# Fitting a nanobody to a helix and a strand on a UPF0102 protein

This site posed two chemical problems at once: covering greasy side chains along a helix, and satisfying the backbone of a neighboring strand and loop, with charged residues around the rim. The target was UPF0102 protein EYC71_09115 from Gammaproteobacteria. All structures and binding effects here were computed, not measured.

Target sequence: MQVMRSSGSLFENIALAHVKAQGLSLLERNFNCRFGEIDLILREGNVVVFLEVRYRKSQAFGGAMQSIGSHKRERLLKAASLFLQSRPEFARNACRFDVMAIAGSAQQPDINWQRNAFEAC

Starting nanobody: QVQLQESGGGLVQAGGSLRLSCAVSGSSSNAFYMGWYRQAPGKQREFVASILFFGLTDYRDSVKGRFTISRDNAKNTVYLQMNSLKPEDTAVYYCNAGHNVIDPDKGAGGYWGQGTQVTVSS

A model of the two together, with the target as the first chain:
Amino acid sequence: MQVMRSSGSLFENIALAHVKAQGLSLLERNFNCRFGEIDLILREGNVVVFLEVRYRKSQAFGGAMQSIGSHKRERLLKAASLFLQSRPEFARNACRFDVMAIAGSAQQPDINWQRNAFEAC
Amino acid sequence: QVQLQESGGGLVQAGGSLRLSCAVSGSSSNAFYMGWYRQAPGKQREFVASILFFGLTDYRDSVKGRFTISRDNAKNTVYLQMNSLKPEDTAVYYCNAGHNVIDPDKGAGGYWGQGTQVTVSS
């Protein structure tokens, strides 16, 4: 189905193109389970990367790099655990959680990619 | 602030059992990754066992079948049941908790406990 007309899908495509240009490959997109959704699941070498994509038209209200709320974080952690449980070939891989904040326009995106997000509880 | 507290270490004869516990305080949220690591005198700290949020486990080969990691998310606690203990299991055992695990041999990027001594006599 190629009905990807929402701005969320657009910015997920921008994020995916960006990470692929940096050498990451896609494992799964929009992984959905009873606890929530993970936008992009990627691989960098032996590391499974769980990427949350956030968009803001501007940086005015603290931008997209502000911390994800504890409830959303917990749902992402649960979903990631279910993904790894469902894919035993990755069960022993390194893993991390990243946040990609995208501001500006689709033609001139301002990308801020924070690796190893969620370090502080 | 988040603190990890190990307990359950001690002196035991070879073939015996111990159960380690590690309670996480200062956070109502559970860590994605919890693990046990150990360090014998004069050696580098090494991975022992890990467990993810919903119970997916991994073990060092030399302890597989003898050690069992488990977690209780309601109590924010991780356990290591150690059976058929051998003198080579003697070490300080450290609890680790976090979300990002760039190198499982080094642990997650979060928090470490202060360790509990396990001594296995022949």

Numbering is sequential along each chain, not an antibody scheme. Mutations are always in the binder, and each trial was compared with the baseline, the best design up to that point.

## Trial 1: F54L+H99Y

Binder F54 in CDR2 packed against target F35, K78 and L82, with a backbone hydrogen bond to S81. Binder H99 in CDR3 touched target L77, F97 and F118. The predicted verdict was reduced binding, so the baseline stayed.

L54 kept the packing but lost the hydrogen bond. Y99 reached target R73 and E119 but left F97, and binder N100 lost its bond to the F97 backbone. The larger ring may have disturbed CDR3.

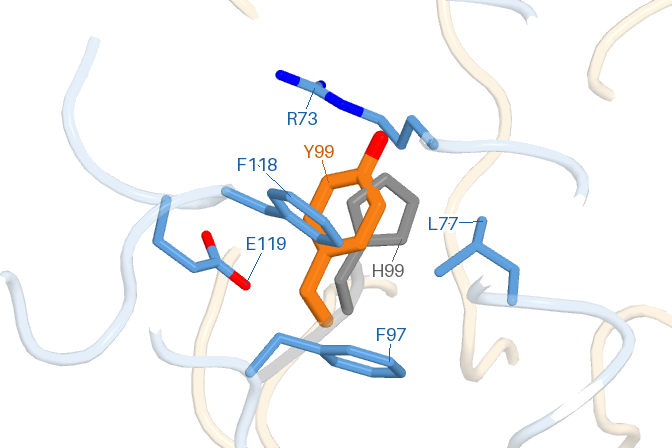
H99Y near target R73, L77, F97, F118 and E119, with the old side chain gray, the new one orange and target residues blue. In every panel, a dashed line is a polar contact in that particular model; a bond that most other predictions lack is treated as absent in the text.

## Trial 2: N100Q+V101G

In CDR3, N100 hydrogen-bonded to the backbone of target F97, N116 and A117, and also to E119. Its neighbor V101 paired backbone to backbone with target C95. Predicted affinity was far lower, and both mutations were dropped.

No reliable binding mode emerged. Glutamine's extra carbon could misplace the amide, while glycine could loosen the paired backbone.

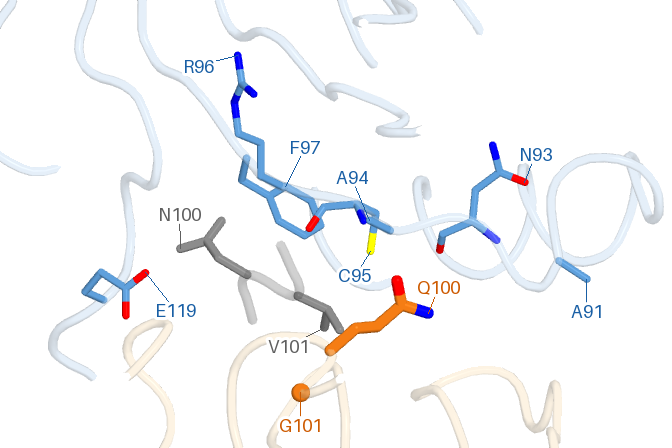
N100Q+V101G laid onto the baseline pose near target C95, R96, F97 and E119.

## Trial 3: F54D+H99I

Binder F54 lay against target F35, K78 and L82, and H99 against target L77, F97 and F118. The variant's computed affinity decreased sharply, and it was discarded.

Its placement was uncertain. Burying aspartate among nonpolar groups is usually costly, though isoleucine's branched shape may also have fitted poorly.

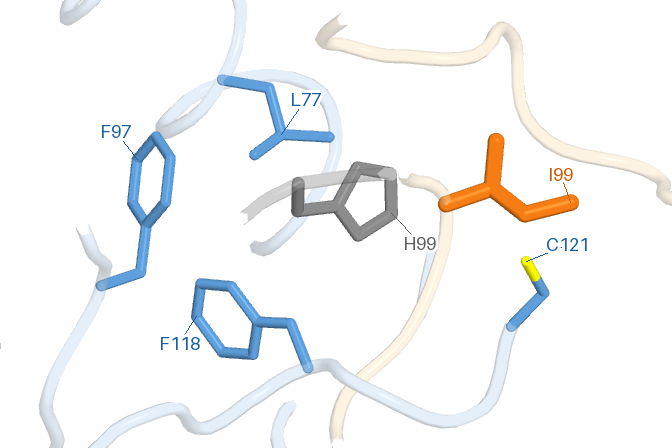
H99I laid onto the baseline pose near target L77, F97 and F118.

## Trial 4: F53H+L56W

In CDR2, F53 rested on target K78, and L56 on target L84 and A91. In silico, this pair looked like a major downgrade and was not kept.

The complex could not be modelled convincingly. Tryptophan may have crowded the helix, or histidine may have been too polar beside the lysine's carbon chain.

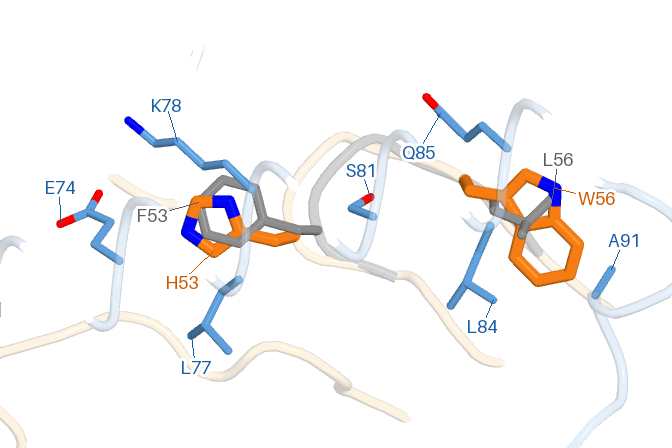
F53H+L56W near target K78, L84 and A91.

## Trial 5: F32W+V101I

F32 in CDR1 sat among target L77, A80, S81, L84, C95 and F97, while binder V101 paired with the C95 backbone. Binding was predicted to deteriorate severely, leaving the baseline in place.

There was no trustworthy pose. Both mutations added bulk near target C95, where room may have been limited.

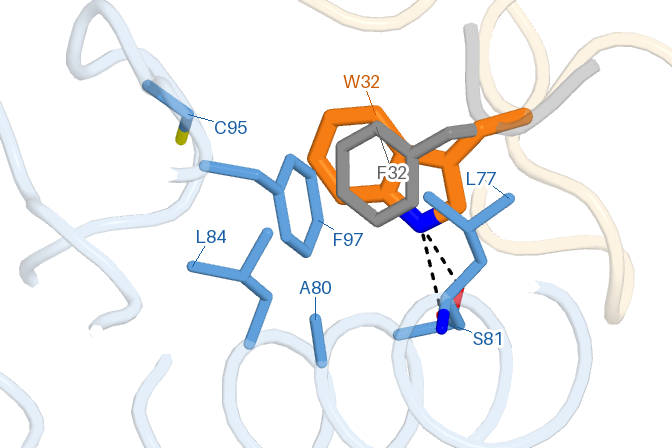
F32W among target L77, A80, S81, L84, C95 and F97.

## Trial 6: F53L+Y111K

Binder F53 touched target K78, and Y111 in CDR3 only grazed target E119 and A120. Here was the deal: the variant was predicted to bind better, and it became the baseline.

L53 packed against both target L77 and K78, perhaps because leucine suited the helix surface. K111 found no lasting partner, so the contacts did not reveal its contribution.

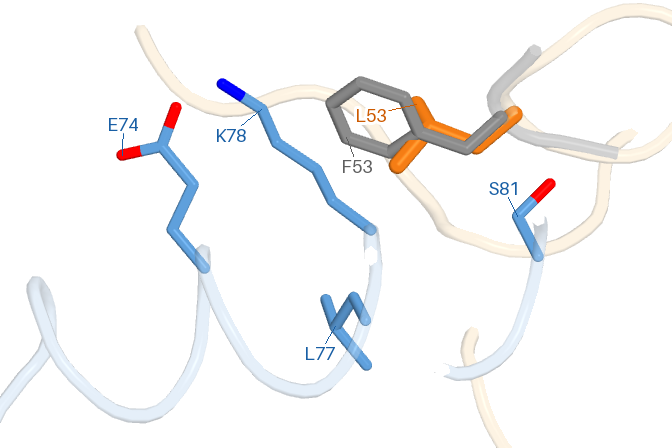
F53L near target L77 and K78.

## Trial 7: D58N+I102L

D58 in CDR2 formed a salt bridge with target R92, and I102 in CDR3 packed against target R96. The computed verdict was improved binding, and both mutations were carried forward.

N58 traded the salt bridge for a hydrogen bond to the target A91 backbone, and L102 reached target N116 as well as R96. Exposed salt bridges often contribute little, which may have made the trade affordable.

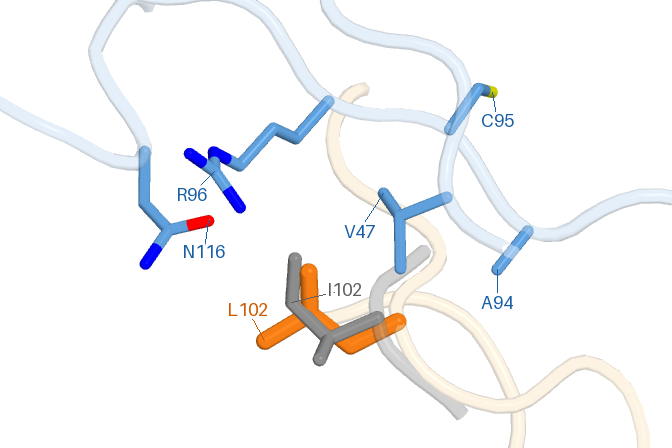
I102L near target R96 and N116.

## Trial 8: G98H+D103E

In CDR3, G98 had no persistent target contact, and D103 merely brushed target A94. Modelled affinity was much lower than the baseline's, so neither mutation stayed.

No dependable pose was found, and the old contacts offered little explanation. The loop's shape might have depended on glycine's small size or flexibility.

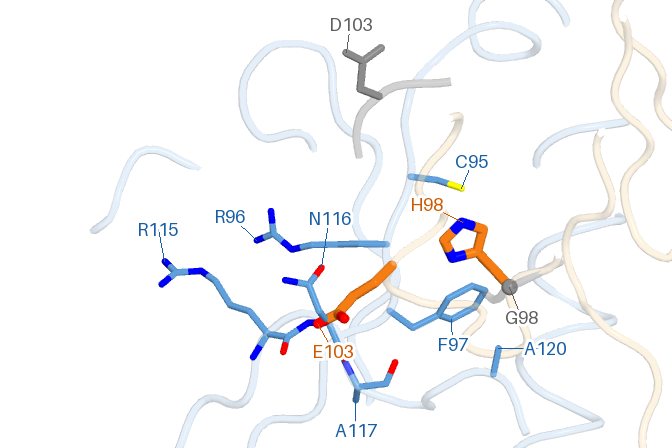
G98H+D103E laid onto the baseline pose near target C95, R96, F97 and N116.

## Trial 9: F32V+L56N

Binder F32 occupied the pocket between the target's helix and strand, and L56 touched target L84 and A91. Predicted affinity was roughly maintained, and the baseline stood.

V32 retained only target L77 and F97, and N56 skimmed target L84, Q85 and N93. Small gains elsewhere, such as binder L53 reaching target S81, did not clearly explain why so much lost packing was tolerated.

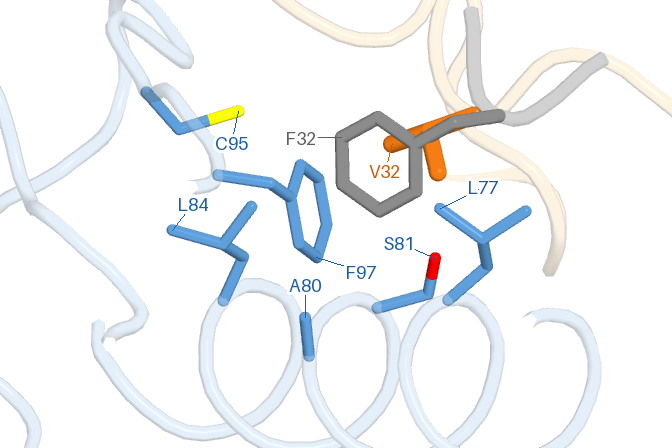
F32V among target L77, L84, C95 and F97.

## Trial 10: N100H+L102Y

Binder N100 bonded to the backbone of target F97, N116 and A117, while L102 packed against target R96 and N116. The calculation made this a large downgrade, and it was set aside.

H100 bonded instead to the backbone of target N116, F118 and E119. Y102 left R96 and barely reached the target's A91–A94 loop, while binder N58 lost its bond to A91. The rings seemingly shifted CDR3 out of its seat.

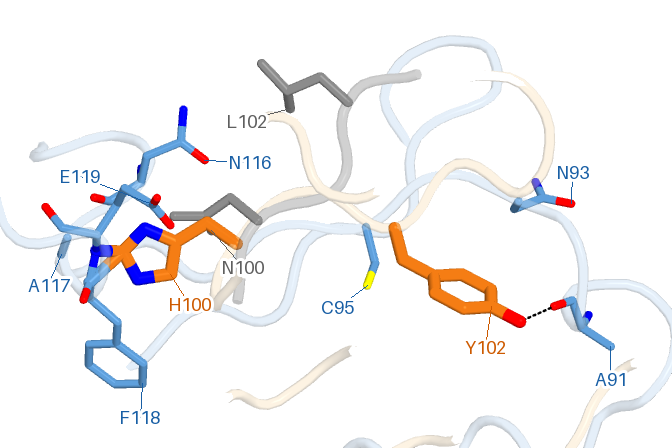
N100H+L102Y near target N93, C95, N116, F118 and E119.

## Trial 11: N58Y+P104S

Binder N58 bonded to the target A91 backbone, and P104 in CDR3 rested on target A94. Binding was expected to deteriorate greatly, so the baseline was retained.

The model gave no credible pose. Tyrosine may have overshot the backbone partner, or losing proline may have slackened CDR3.

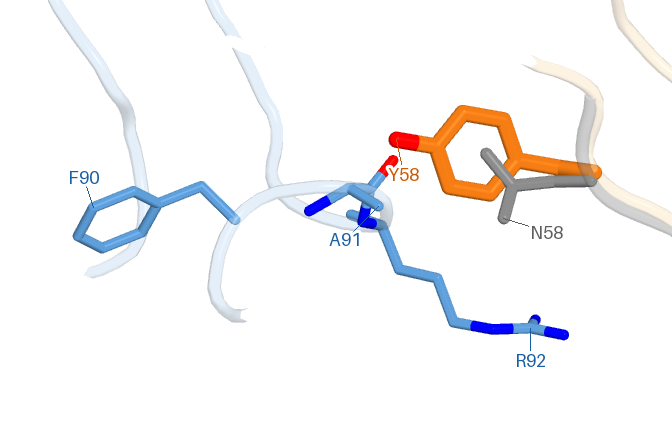
N58Y laid onto the baseline pose near target F90, A91 and R92.

## Trial 12: L53V+F54L

Binder L53 touched target L77 and K78. Binder F54 covered target F35, K78, S81 and L82, with a backbone hydrogen bond to S81. This variant was predicted to bind better and became the baseline.

V53 kept only K78, L54 kept the packing without the hydrogen bond, and binder L56 gained target Q85. Smaller side chains may have let CDR2 settle against the helix. F54L had also appeared in trial 1, so its partner mutation or the background apparently mattered.

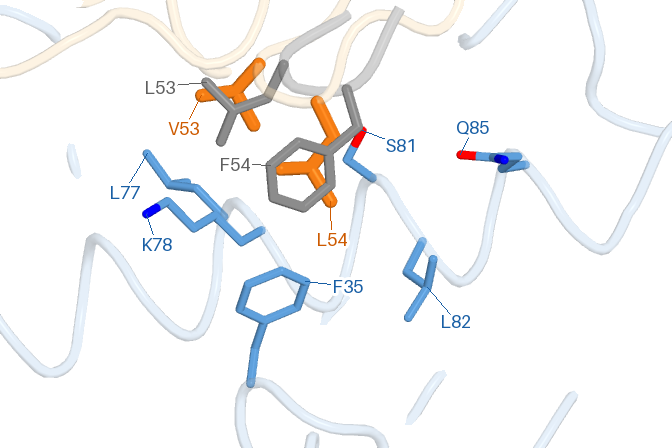
L53V+F54L near target F35, L77, K78, S81 and L82.

## Trial 13: F32W+V101T

Binder F32 still filled its pocket, and V101 paired with the target C95 backbone. The predicted verdict was greatly reduced binding, and the pair was rejected.

W32 bonded to the target L77 backbone but lost A80 and S81, and T101 added a bond to the C95 backbone. Meanwhile, binder N100 lost its bonds to target F97 and N116. Together with trial 5, this suggested that tryptophan was too large, though it was never tried alone.

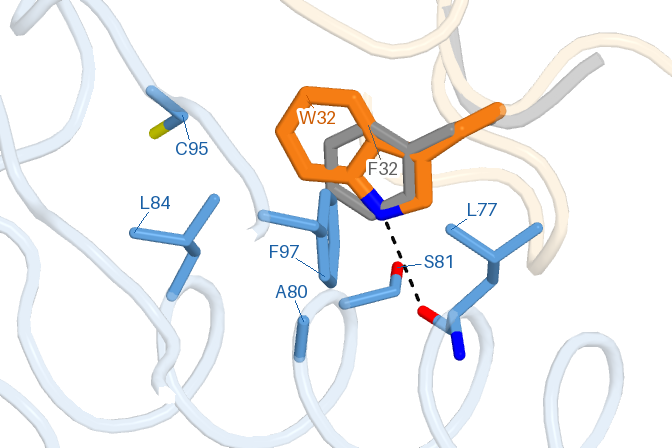
F32W among target L77, L84, C95 and F97.

## Trial 14: N100I+D105E

Binder N100 bonded to target F97, N116, A117 and E119, and D105 in CDR3 now formed a salt bridge with target R92. Computed affinity was far lower, so the baseline held.

I100 merely packed against target N116, and E105 had no stable contact. Isoleucine's side chain cannot hydrogen-bond, and glutamate, despite keeping the charge, may have been too long.

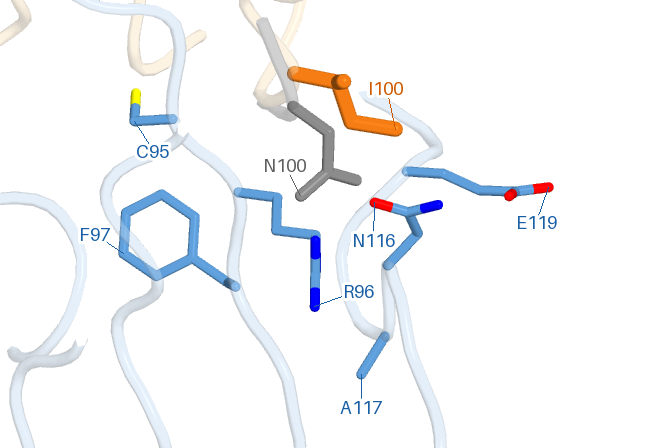
N100I near target R96, F97, N116, A117 and E119.

## Trial 15: F32L+V53Q

Binder F32 bridged the target's helix and strand, and V53 rested on target K78. Predicted affinity decreased, and neither mutation was kept.

L32 retained only target L77, S81 and F97, and Q53 barely met the helix. Binder L54 lost target K78, and L56 lost L84. Since a smaller residue at 32 was tolerated in trial 9, loosening of CDR2 seemed a likelier cause than size alone.

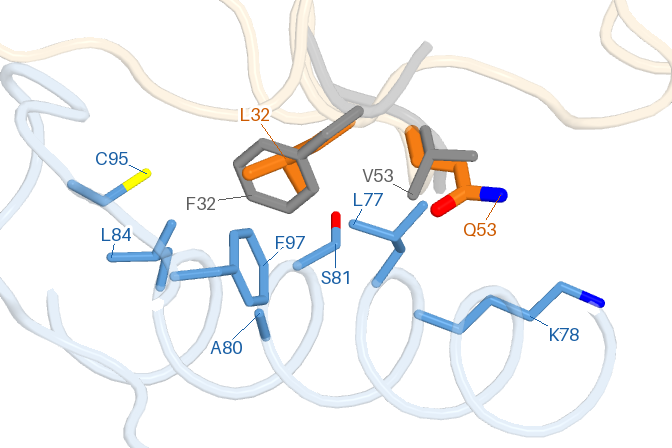
F32L+V53Q near target L77, K78, S81 and F97.

## Trial 16: L56V+N100D

Binder L56 packed against target L84 and Q85, and N100 bonded to target F97, N116, A117 and E119. In silico, this was a steep downgrade, and it was discarded.

No convincing pose emerged. Aspartate lacks asparagine's side-chain donor and could repel target E119, while valine shortened the reach toward the helix.

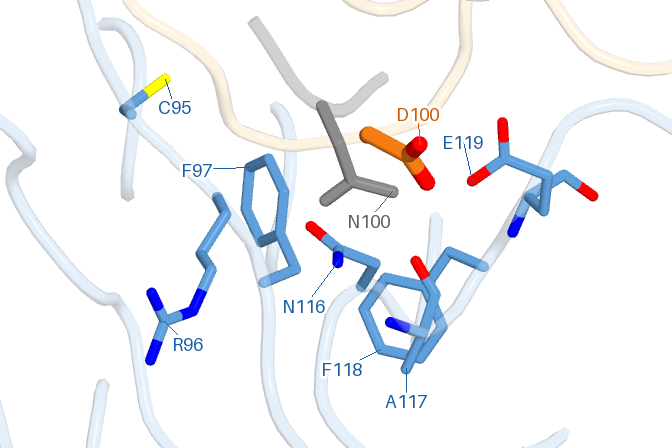
N100D laid onto the baseline pose near target F97, N116, A117 and E119.

## The resulting design

The best design came from trial 12 and carried F53V+F54L+D58N+I102L+Y111K. It was predicted to bind far better than the start, with a confidently modelled interface.

Final sequence: QVQLQESGGGLVQAGGSLRLSCAVSGSSSNAFYMGWYRQAPGKQREFVASILVLGLTNYRDSVKGRFTISRDNAKNTVYLQMNSLKPEDTAVYYCNAGHNVLDPDKGAGGKWGQGTQVTVSS

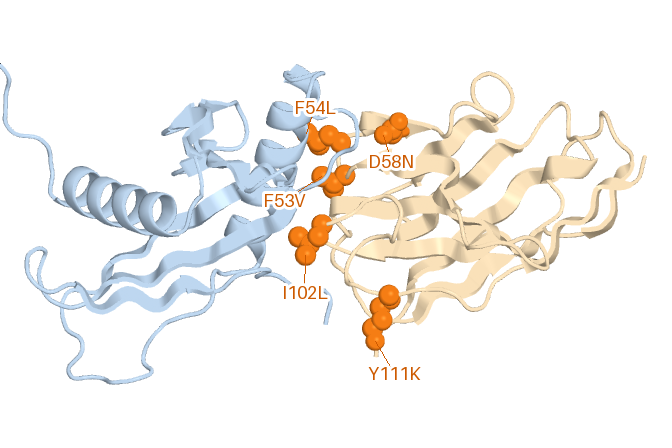
The final complex, with the target pale blue, the binder pale orange and side chains that differ from the start as orange spheres.

## What the predictions favored

Every trial changed two residues, so these preferences remained inferences. Along the target's K78–Q85 helix face, the predictions favored modest aliphatic side chains: binder V53, L54 and L56. Binder F32 bridged helix and strand; valine was tolerated there in one pairing, but both tryptophan variants fared badly.

In CDR3, the predictions favored H99 against target L77 and F118, V101 paired with the C95 backbone, and L102 on R96. The clearest preference was for N100, whose short, neutral amide suited the backbone of target F97, N116 and A117. Every variant replacing it was predicted to bind far worse. At the rim, binder N58 bonded to target A91, P104 rested on A94, and D105 paired with R92.

The changes to avoid were added bulk at binder 32, 56 and 98–102, new negative charge at 54 or 100, and extra hydrogen bonds gained at the expense of those around N100.